The target is a STAS-like domain-containing protein from Methanomicrobiales.

Target sequence: MNASPETGSTVIEVARVIGPRCVEEEDGRRLMALIRPVLLAGKEVELDFAGVESISVPFLAEAVGRLLEVVPLEEILRRLVVNHMTVRDVQALRYTLEHAGGARDDRDTPPPGYG

Starting minibinder sequence: HEEEELKEKVKERSLKILERFEKLIEIAPDPRMVYRVYFKIMMQNGDLADLLVAILNGDEKAEFDYEKLEKIVEKVEEQVEELEEKVEEALKQQ

This is the structural model for those sequences.
Amino acid sequence: MNASPETGSTVIEVARVIGPRCVEEEDGRRLMALIRPVLLAGKEVELDFAGVESISVPFLAEAVGRLLEVVPLEEILRRLVVNHMTVRDVQALRYTLEHAGGARDDRDTPPPGYG
Amino acid sequence: HEEEELKEKVKERSLKILERFEKLIEIAPDPRMVYRVYFKIMMQNGDLADLLVAILNGDEKAEFDYEKLEKIVEKVEEQVEELEEKVEEALKQQ
């Protein structure tokens, strides 16, 4: 538990809790298990990707995309803060959230040029 | 040609937006205040994010609606300016 100035904030250091390679669905589910209760409690969560060397769409789909099953997109955007994502990583996350809401068979397909 | 000039200007302004975010992340007393705005802007303006990725990848074949993008860029530039003012204020409170 970090010592945030605001008592409702939670910082998750992804490289520490998952590892430098965020590529497996199982790792995504582990991260989601940490994110979900904080968001359901109506609190902010910060994901710090410092030290993460690779991020896959299957990981993002499980870690963040599946949150749409229980949390509205507007609330995710309001309460989720993501550090150290490049614009490429943000694009991949956006595509993940769009495909999760669209229920397509190719939900794990990365955007053009991601990888 | 005027279409080519618009394309070049929009590309330049889009890269400048990214550079402004990167600078703010470096100087802000709490970079979270910058990341929150950056994340929201890129998530809500996917056409801008796609243009930026195409530029960074050197993808000369990607086609974009530069008239639409110019409007997006103008709006985002206003948001970045507001963020820059907030970061400056936060630095005074250190």
């Amino acid at each position: 538990m970090n010592a945030s100035p605001e008592t409702g904030s939670t910082v998750i250091e992804v490289a520490r809790v998952i590892g430098p390679r965020c590529v497996e669905e199982e790792d995504g589910r582990r991260l989601m298990a940490l994110i979900r209760p904080v968001l359901l409690a109506g609190k902010e969560v910060e994901l710090d990707f410092a030290g993460v060397e690779s991020i896959s769409v299957p990981f993002l789909a499980e870690a963040v995309g599946r949150l749409l099953e229980v949390v509205p997109l507007e609330e995710i955007l309001r309460r989720l803060v993501v550090n150290h994502m490049t614009v490429r990583d943000v694009q991949a996350l956006r595509y993940t959230l769009e495909h999760a809401g669209g229920a397509r068979d190719d939900r794990d397909t990365p955007p053009p040029g991601y990888g | 040609h005027e279409e080519e000039e618009l394309k070049e200007k929009v590309k330049e302004r889009s890269l400048k937006i990214l550079e402004r975010f990167e600078k703010l992340i470096e100087i802000a007393p709490d970079p979270r205040m910058v990341y929150r705005v950056y994340f929201k802007i890129m998530m809500q303006n996917g056409d801008l994010a796609d243009l930026l990725v195409a530029i960074l990848n050197g993808d000369e074949k990607a086609e974009f609606d530069y008239e639409k993008l110019e409007k997006i860029v103008e709006k985002v530039e206003e948001q970045v300016e507001e963020l820059e003012e907030k970061v400056e204020e936060a630095l005074k409170q250190q």

All structures and binding outcomes here are predictions, with no experimental measurements behind them.

The binder swap Tyr35Met gives a far poorer predicted binder than the starting design, which serves as the baseline until a mutant improves on it. Tyr35, on the binder's helix 2, rests against target Asn83 and His84. With flexible methionine in place of the ring, the model finds no reliable arrangement of the complex.

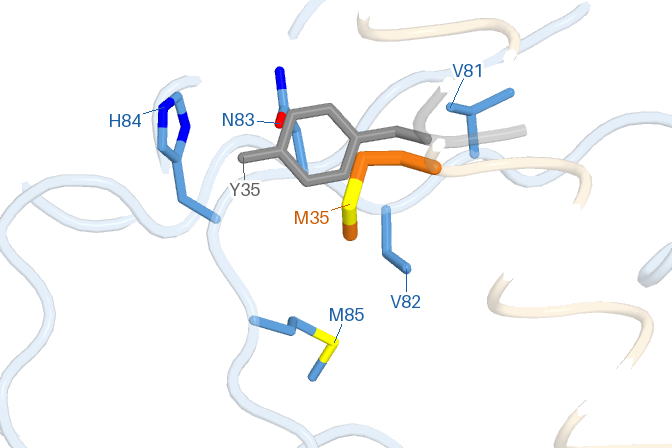
Tyr35Met near target Asn83 and His84, with the old side chain gray, the new one orange and target residues blue. The close-ups each come from a single predicted structure, whose polar contacts are dashed; the text counts only contacts that most of the models share.

Met43Tyr, also on helix 2, leaves predicted binding about unchanged. Methionine contacts target Leu77, Val90, Arg94 and Leu97; tyrosine keeps all but Val90 and hydrogen-bonds to Arg94 through its backbone. This largely nonpolar patch seems to accept another large side chain, but the baseline keeps methionine.

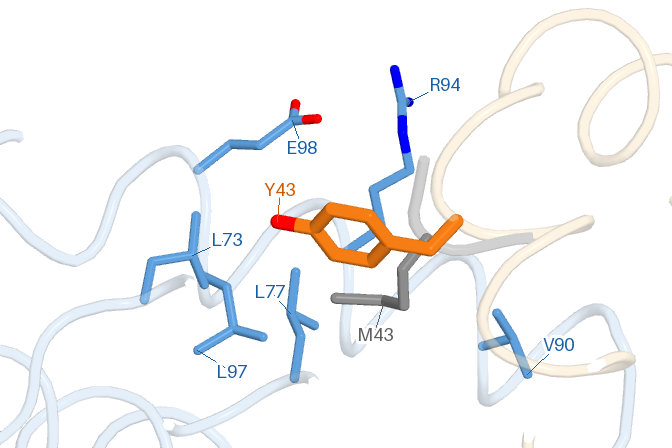
Met43Tyr beside target Leu77, Val90, Arg94 and Leu97.

Met43Gln is strongly disfavored by the calculation, and the mutant cannot be placed with confidence. Glutamine has roughly methionine's reach, so the likely problem is a polar amide facing the target's leucines and valine.

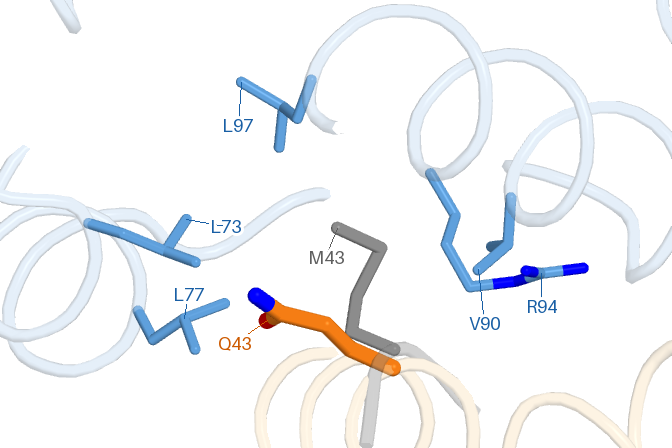
Met43Gln overlaid on the baseline pose, near target Leu77, Val90 and Leu97.

Lys86Arg, on the binder's helix 4, is predicted to strengthen binding and enters the baseline. Neither side chain touches the target consistently, and binder Leu52 loses its contact with target Val87. The contacts do not explain the gain.

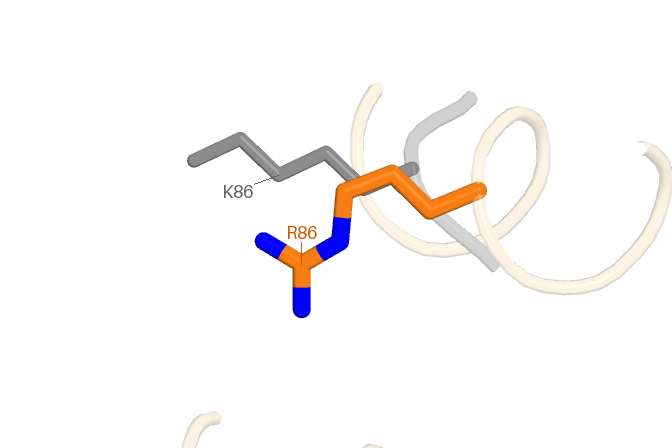
Lys86Arg, with no target residue close enough to draw.

With Met43Ser, the design is much less likely to bind, by the model. Methionine in the baseline lies against target Leu77, Val90, Leu93 and Arg94. Short, polar serine probably cannot cover this surface, and no dependable pose emerges.

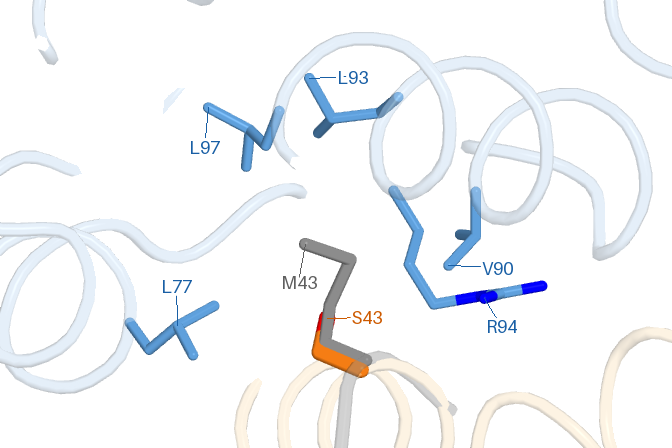
Met43Ser overlaid on the baseline pose, near target Leu77, Val90 and Leu93.

Asp50Tyr, on binder helix 3, is predicted to destabilize the complex. Aspartate hydrogen-bonds to target Gln91 and forms a salt bridge with Arg94. Tyrosine instead leans on target Gly113 and Tyr114, while binder Leu52 regains target Val87. The added packing apparently fails to repay the loss of the polar pairings.

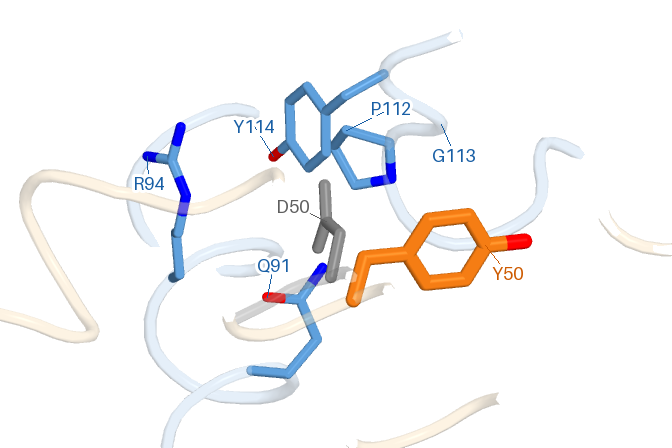
Asp50Tyr with target Gln91, Arg94, Gly113 and Tyr114.

Met43Gly makes a much poorer predicted binder. Glycine has no side chain to offer target Leu77, Val90, Leu93 and Arg94, and it also tends to loosen helices. Either effect could explain why the binder's placement becomes uncertain.

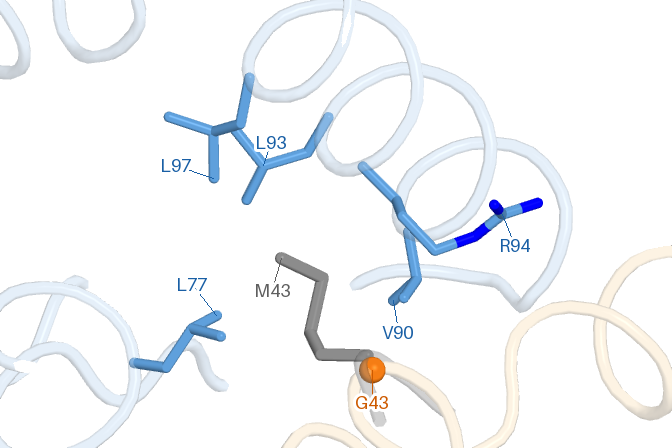
Met43Gly overlaid on the baseline pose, near target Leu77, Leu93 and Arg94.

Met43Val is predicted to weaken binding greatly. Valine retains only target Leu77 and Arg94, and the binder shifts: its Leu18 and Glu22 meet target Val87, while its Tyr35, Phe39 and Asp50 lose target His84, Val82 and Gln91, respectively. Nonpolar character alone seems insufficient at position 43, which also appears to need reach.

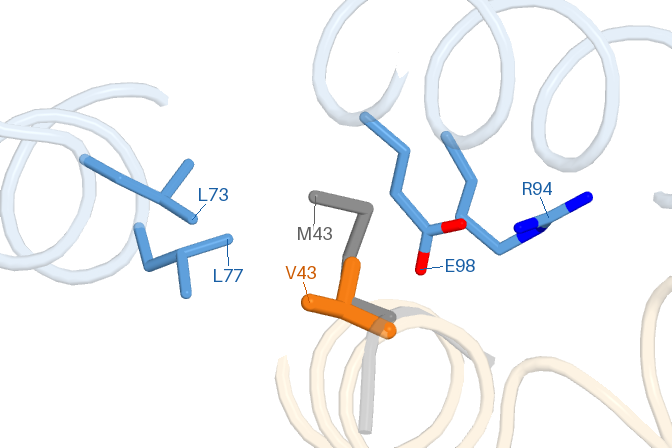
Met43Val near target Leu77 and Arg94, with the old binder overlaid on the new pose.

Phe39Ser, on helix 2, is favored by the calculation and is carried forward. Serine gives up the ring's contacts with target Val90 and Leu93, but stays against Val81 and Val82 and hydrogen-bonds to the Val82 backbone. Binder Lys40 gains a salt bridge to target Glu44 and binder Leu52 returns to target Val87, although Met43 stops packing against target Arg94. A small hydroxyl side chain may let the helix settle better along the target strand.

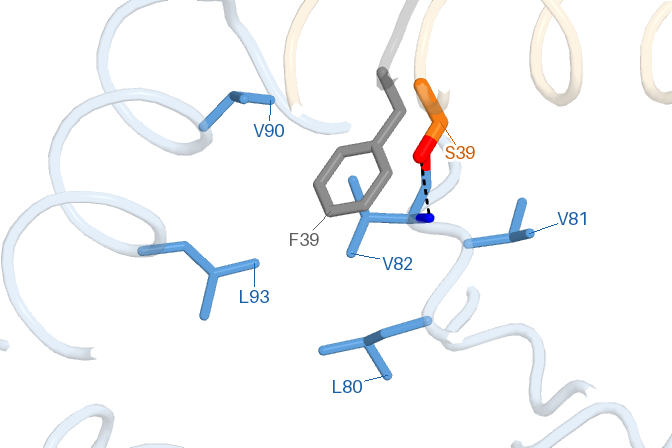
Phe39Ser beside target Val81, Val82, Val90 and Leu93.

Leu52Phe, on helix 3, yields a poorer predicted binder than this new baseline. Both side chains touch target Val87. Binder Tyr38, Met42 and Leu56 now pack there too, while Met43 loses target Val90, suggesting that the larger ring redistributes the packing without improving the fit.

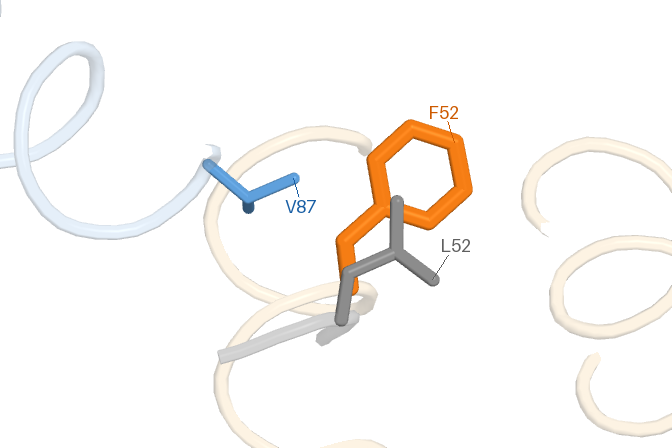
Leu52Phe next to target Val87.

Tyr38Ile is disfavored by the calculation. From helix 2, tyrosine hydrogen-bonds to the target backbone at Met85 and Val87, whereas isoleucine makes no lasting contact. Gains elsewhere, including a salt bridge from binder Arg36 to target Glu46, do not appear to make up for the missing hydroxyl.

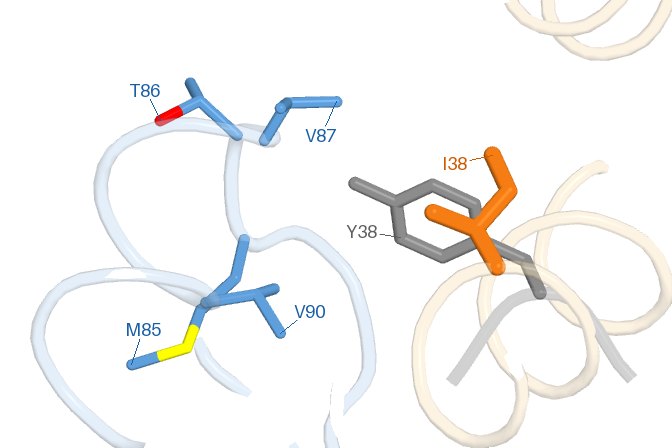
Tyr38Ile with target Met85, Thr86, Val87 and Val90.

Met42Leu has little effect on predicted binding and is not kept. This helix 2 methionine only grazes target Val87, Val90 and Arg94. Leucine sits more firmly against both valines, but the closer contact brings no evident benefit.

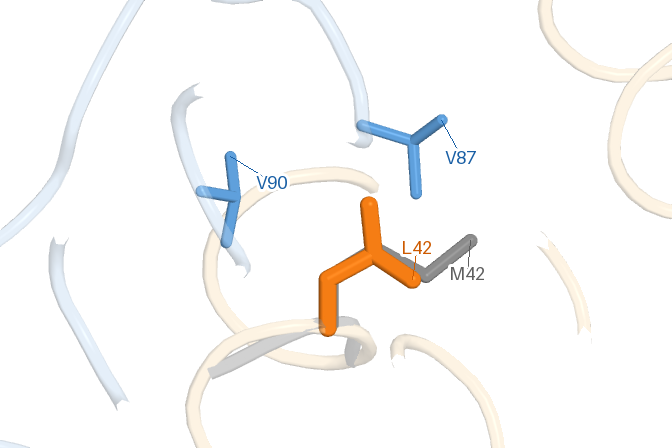
Met42Leu facing target Val87 and Val90.

Tyr35Gln is predicted to destabilize the complex severely. Glutamine keeps target Asn83 but loses His84, and binder Tyr38 loses its hydrogen bond to the target Met85 backbone. The swap may therefore unsettle the binder's hold on this loop beyond the mutated position.

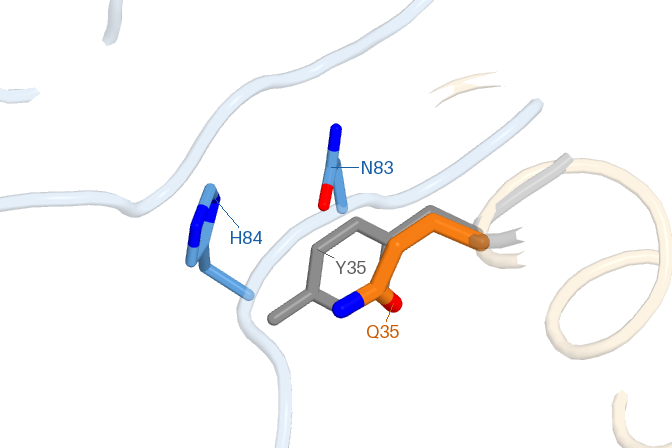
Tyr35Gln beside target Asn83 and His84.

The Tyr35Leu mutant is far less likely to bind, by the model. Leucine still touches target Asn83 and His84, yet the bond from binder Tyr38 to target Met85 again disappears. Merely contacting the same residues seems not to reproduce the way tyrosine seats against the loop.

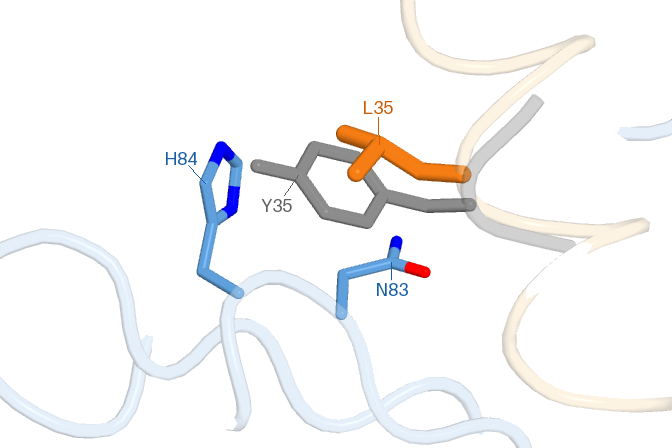
Tyr35Leu beside target Asn83 and His84.

Met42Phe is about neutral in the calculation, so methionine stays. Like leucine, the ring turns a glancing contact into packing against target Val87 and Val90. Position 42 appears tolerant of differently shaped nonpolar side chains.

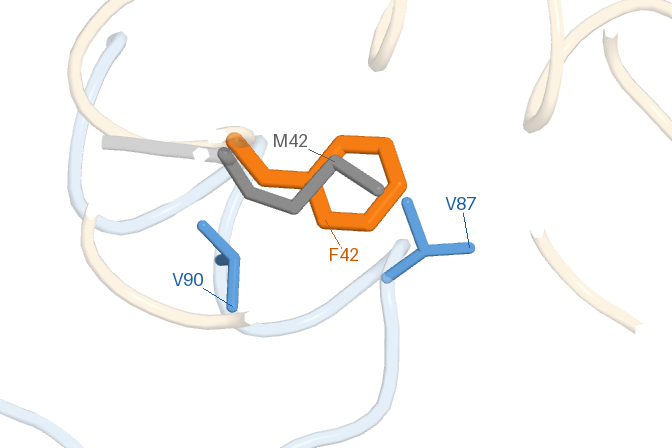
Met42Phe facing target Val87 and Val90.

Ala49Val, on helix 3, is predicted to stabilize the complex and joins the baseline. Alanine only brushes target Val87, whereas valine rests against target Gln91. Binder Met43 also trades target Val90 for Val82. The added methyl groups plausibly fill space beside the target helix.

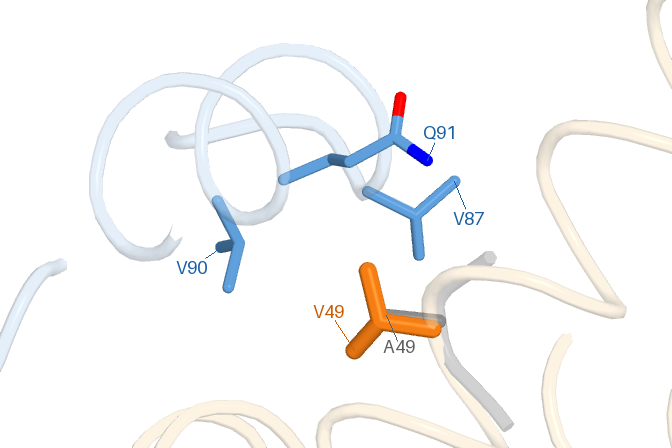
Ala49Val with target Val87, Val90 and Gln91.

Tyr35Ser is about as good a predicted binder as the baseline, which retains tyrosine. A hydrogen bond to target Asn83 replaces the ring's packing against Asn83 and His84. That bond may compensate in a way that methionine, glutamine and leucine do not, although those swaps belong to earlier baselines.

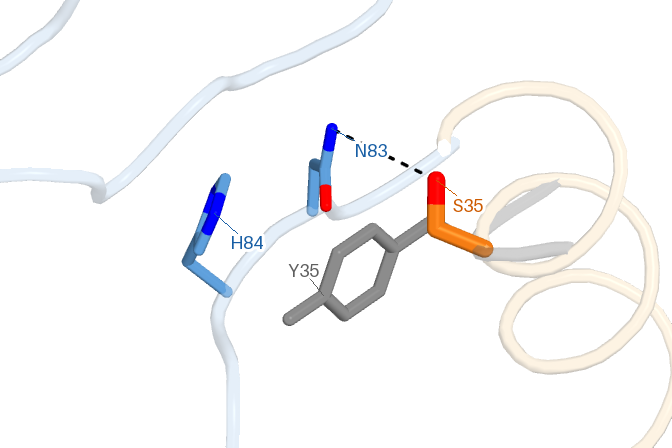
Tyr35Ser beside target Asn83 and His84.

Ser39Leu is predicted to weaken binding sharply. Leucine touches target Val82 but loses the hydrogen bond to its backbone and the contact with Val81. Binder Lys40 also loses its links to target Glu44 and the Arg78 backbone. Together with the phenylalanine comparison, this suggests that nonpolar bulk here obstructs a group of polar interactions.

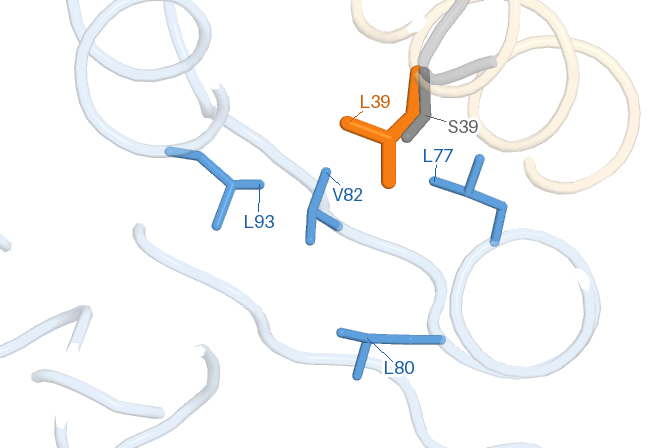
Ser39Leu near target Leu77, Val82 and Leu93, with the old binder overlaid on the new pose.

The best design overall is Phe39Ser/Ala49Val/Lys86Arg, a far better predicted binder than the starting design, with a confidently modelled interface.

Final sequence: HEEEELKEKVKERSLKILERFEKLIEIAPDPRMVYRVYSKIMMQNGDLVDLLVAILNGDEKAEFDYEKLEKIVEKVEEQVEELEERVEEALKQQ

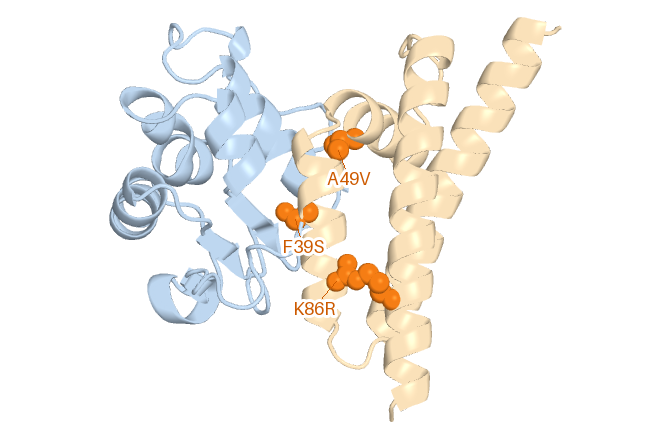
The final complex, with the target pale blue, the binder pale orange and the Phe39Ser/Ala49Val/Lys86Arg side chains as orange spheres.

For this target, the predictions favor a binder whose helix 2 combines hydrogen bonds to the target backbone with nonpolar packing. Binder position 39 does best with a small hydroxyl side chain that bonds to target Val82, and position 38 with a tyrosine that reaches target Met85 and Val87. Position 43 calls for a long, largely nonpolar residue, methionine or tyrosine, against the patch around target Leu77. Position 35 accepts tyrosine or serine beside target Asn83, while position 42 takes methionine, leucine or phenylalanine about equally. Binder Arg32, Arg36 and Lys40 pair with target Glu46 and Glu44, though no swap tests them directly. On helix 3, the calculation prefers Val49 and Asp50 at target Gln91, and Leu52 at target Val87. It also prefers binder Arg86, for no reason visible at the interface.

The predictions argue against glutamine or short side chains at binder position 43, nonpolar bulk at 39, and methionine, glutamine or leucine at 35. They also disfavor isoleucine at 38, tyrosine at 50 and phenylalanine at 52. Extra packing alone is an unreliable guide to predicted binding, especially when it costs a hydrogen bond or salt bridge.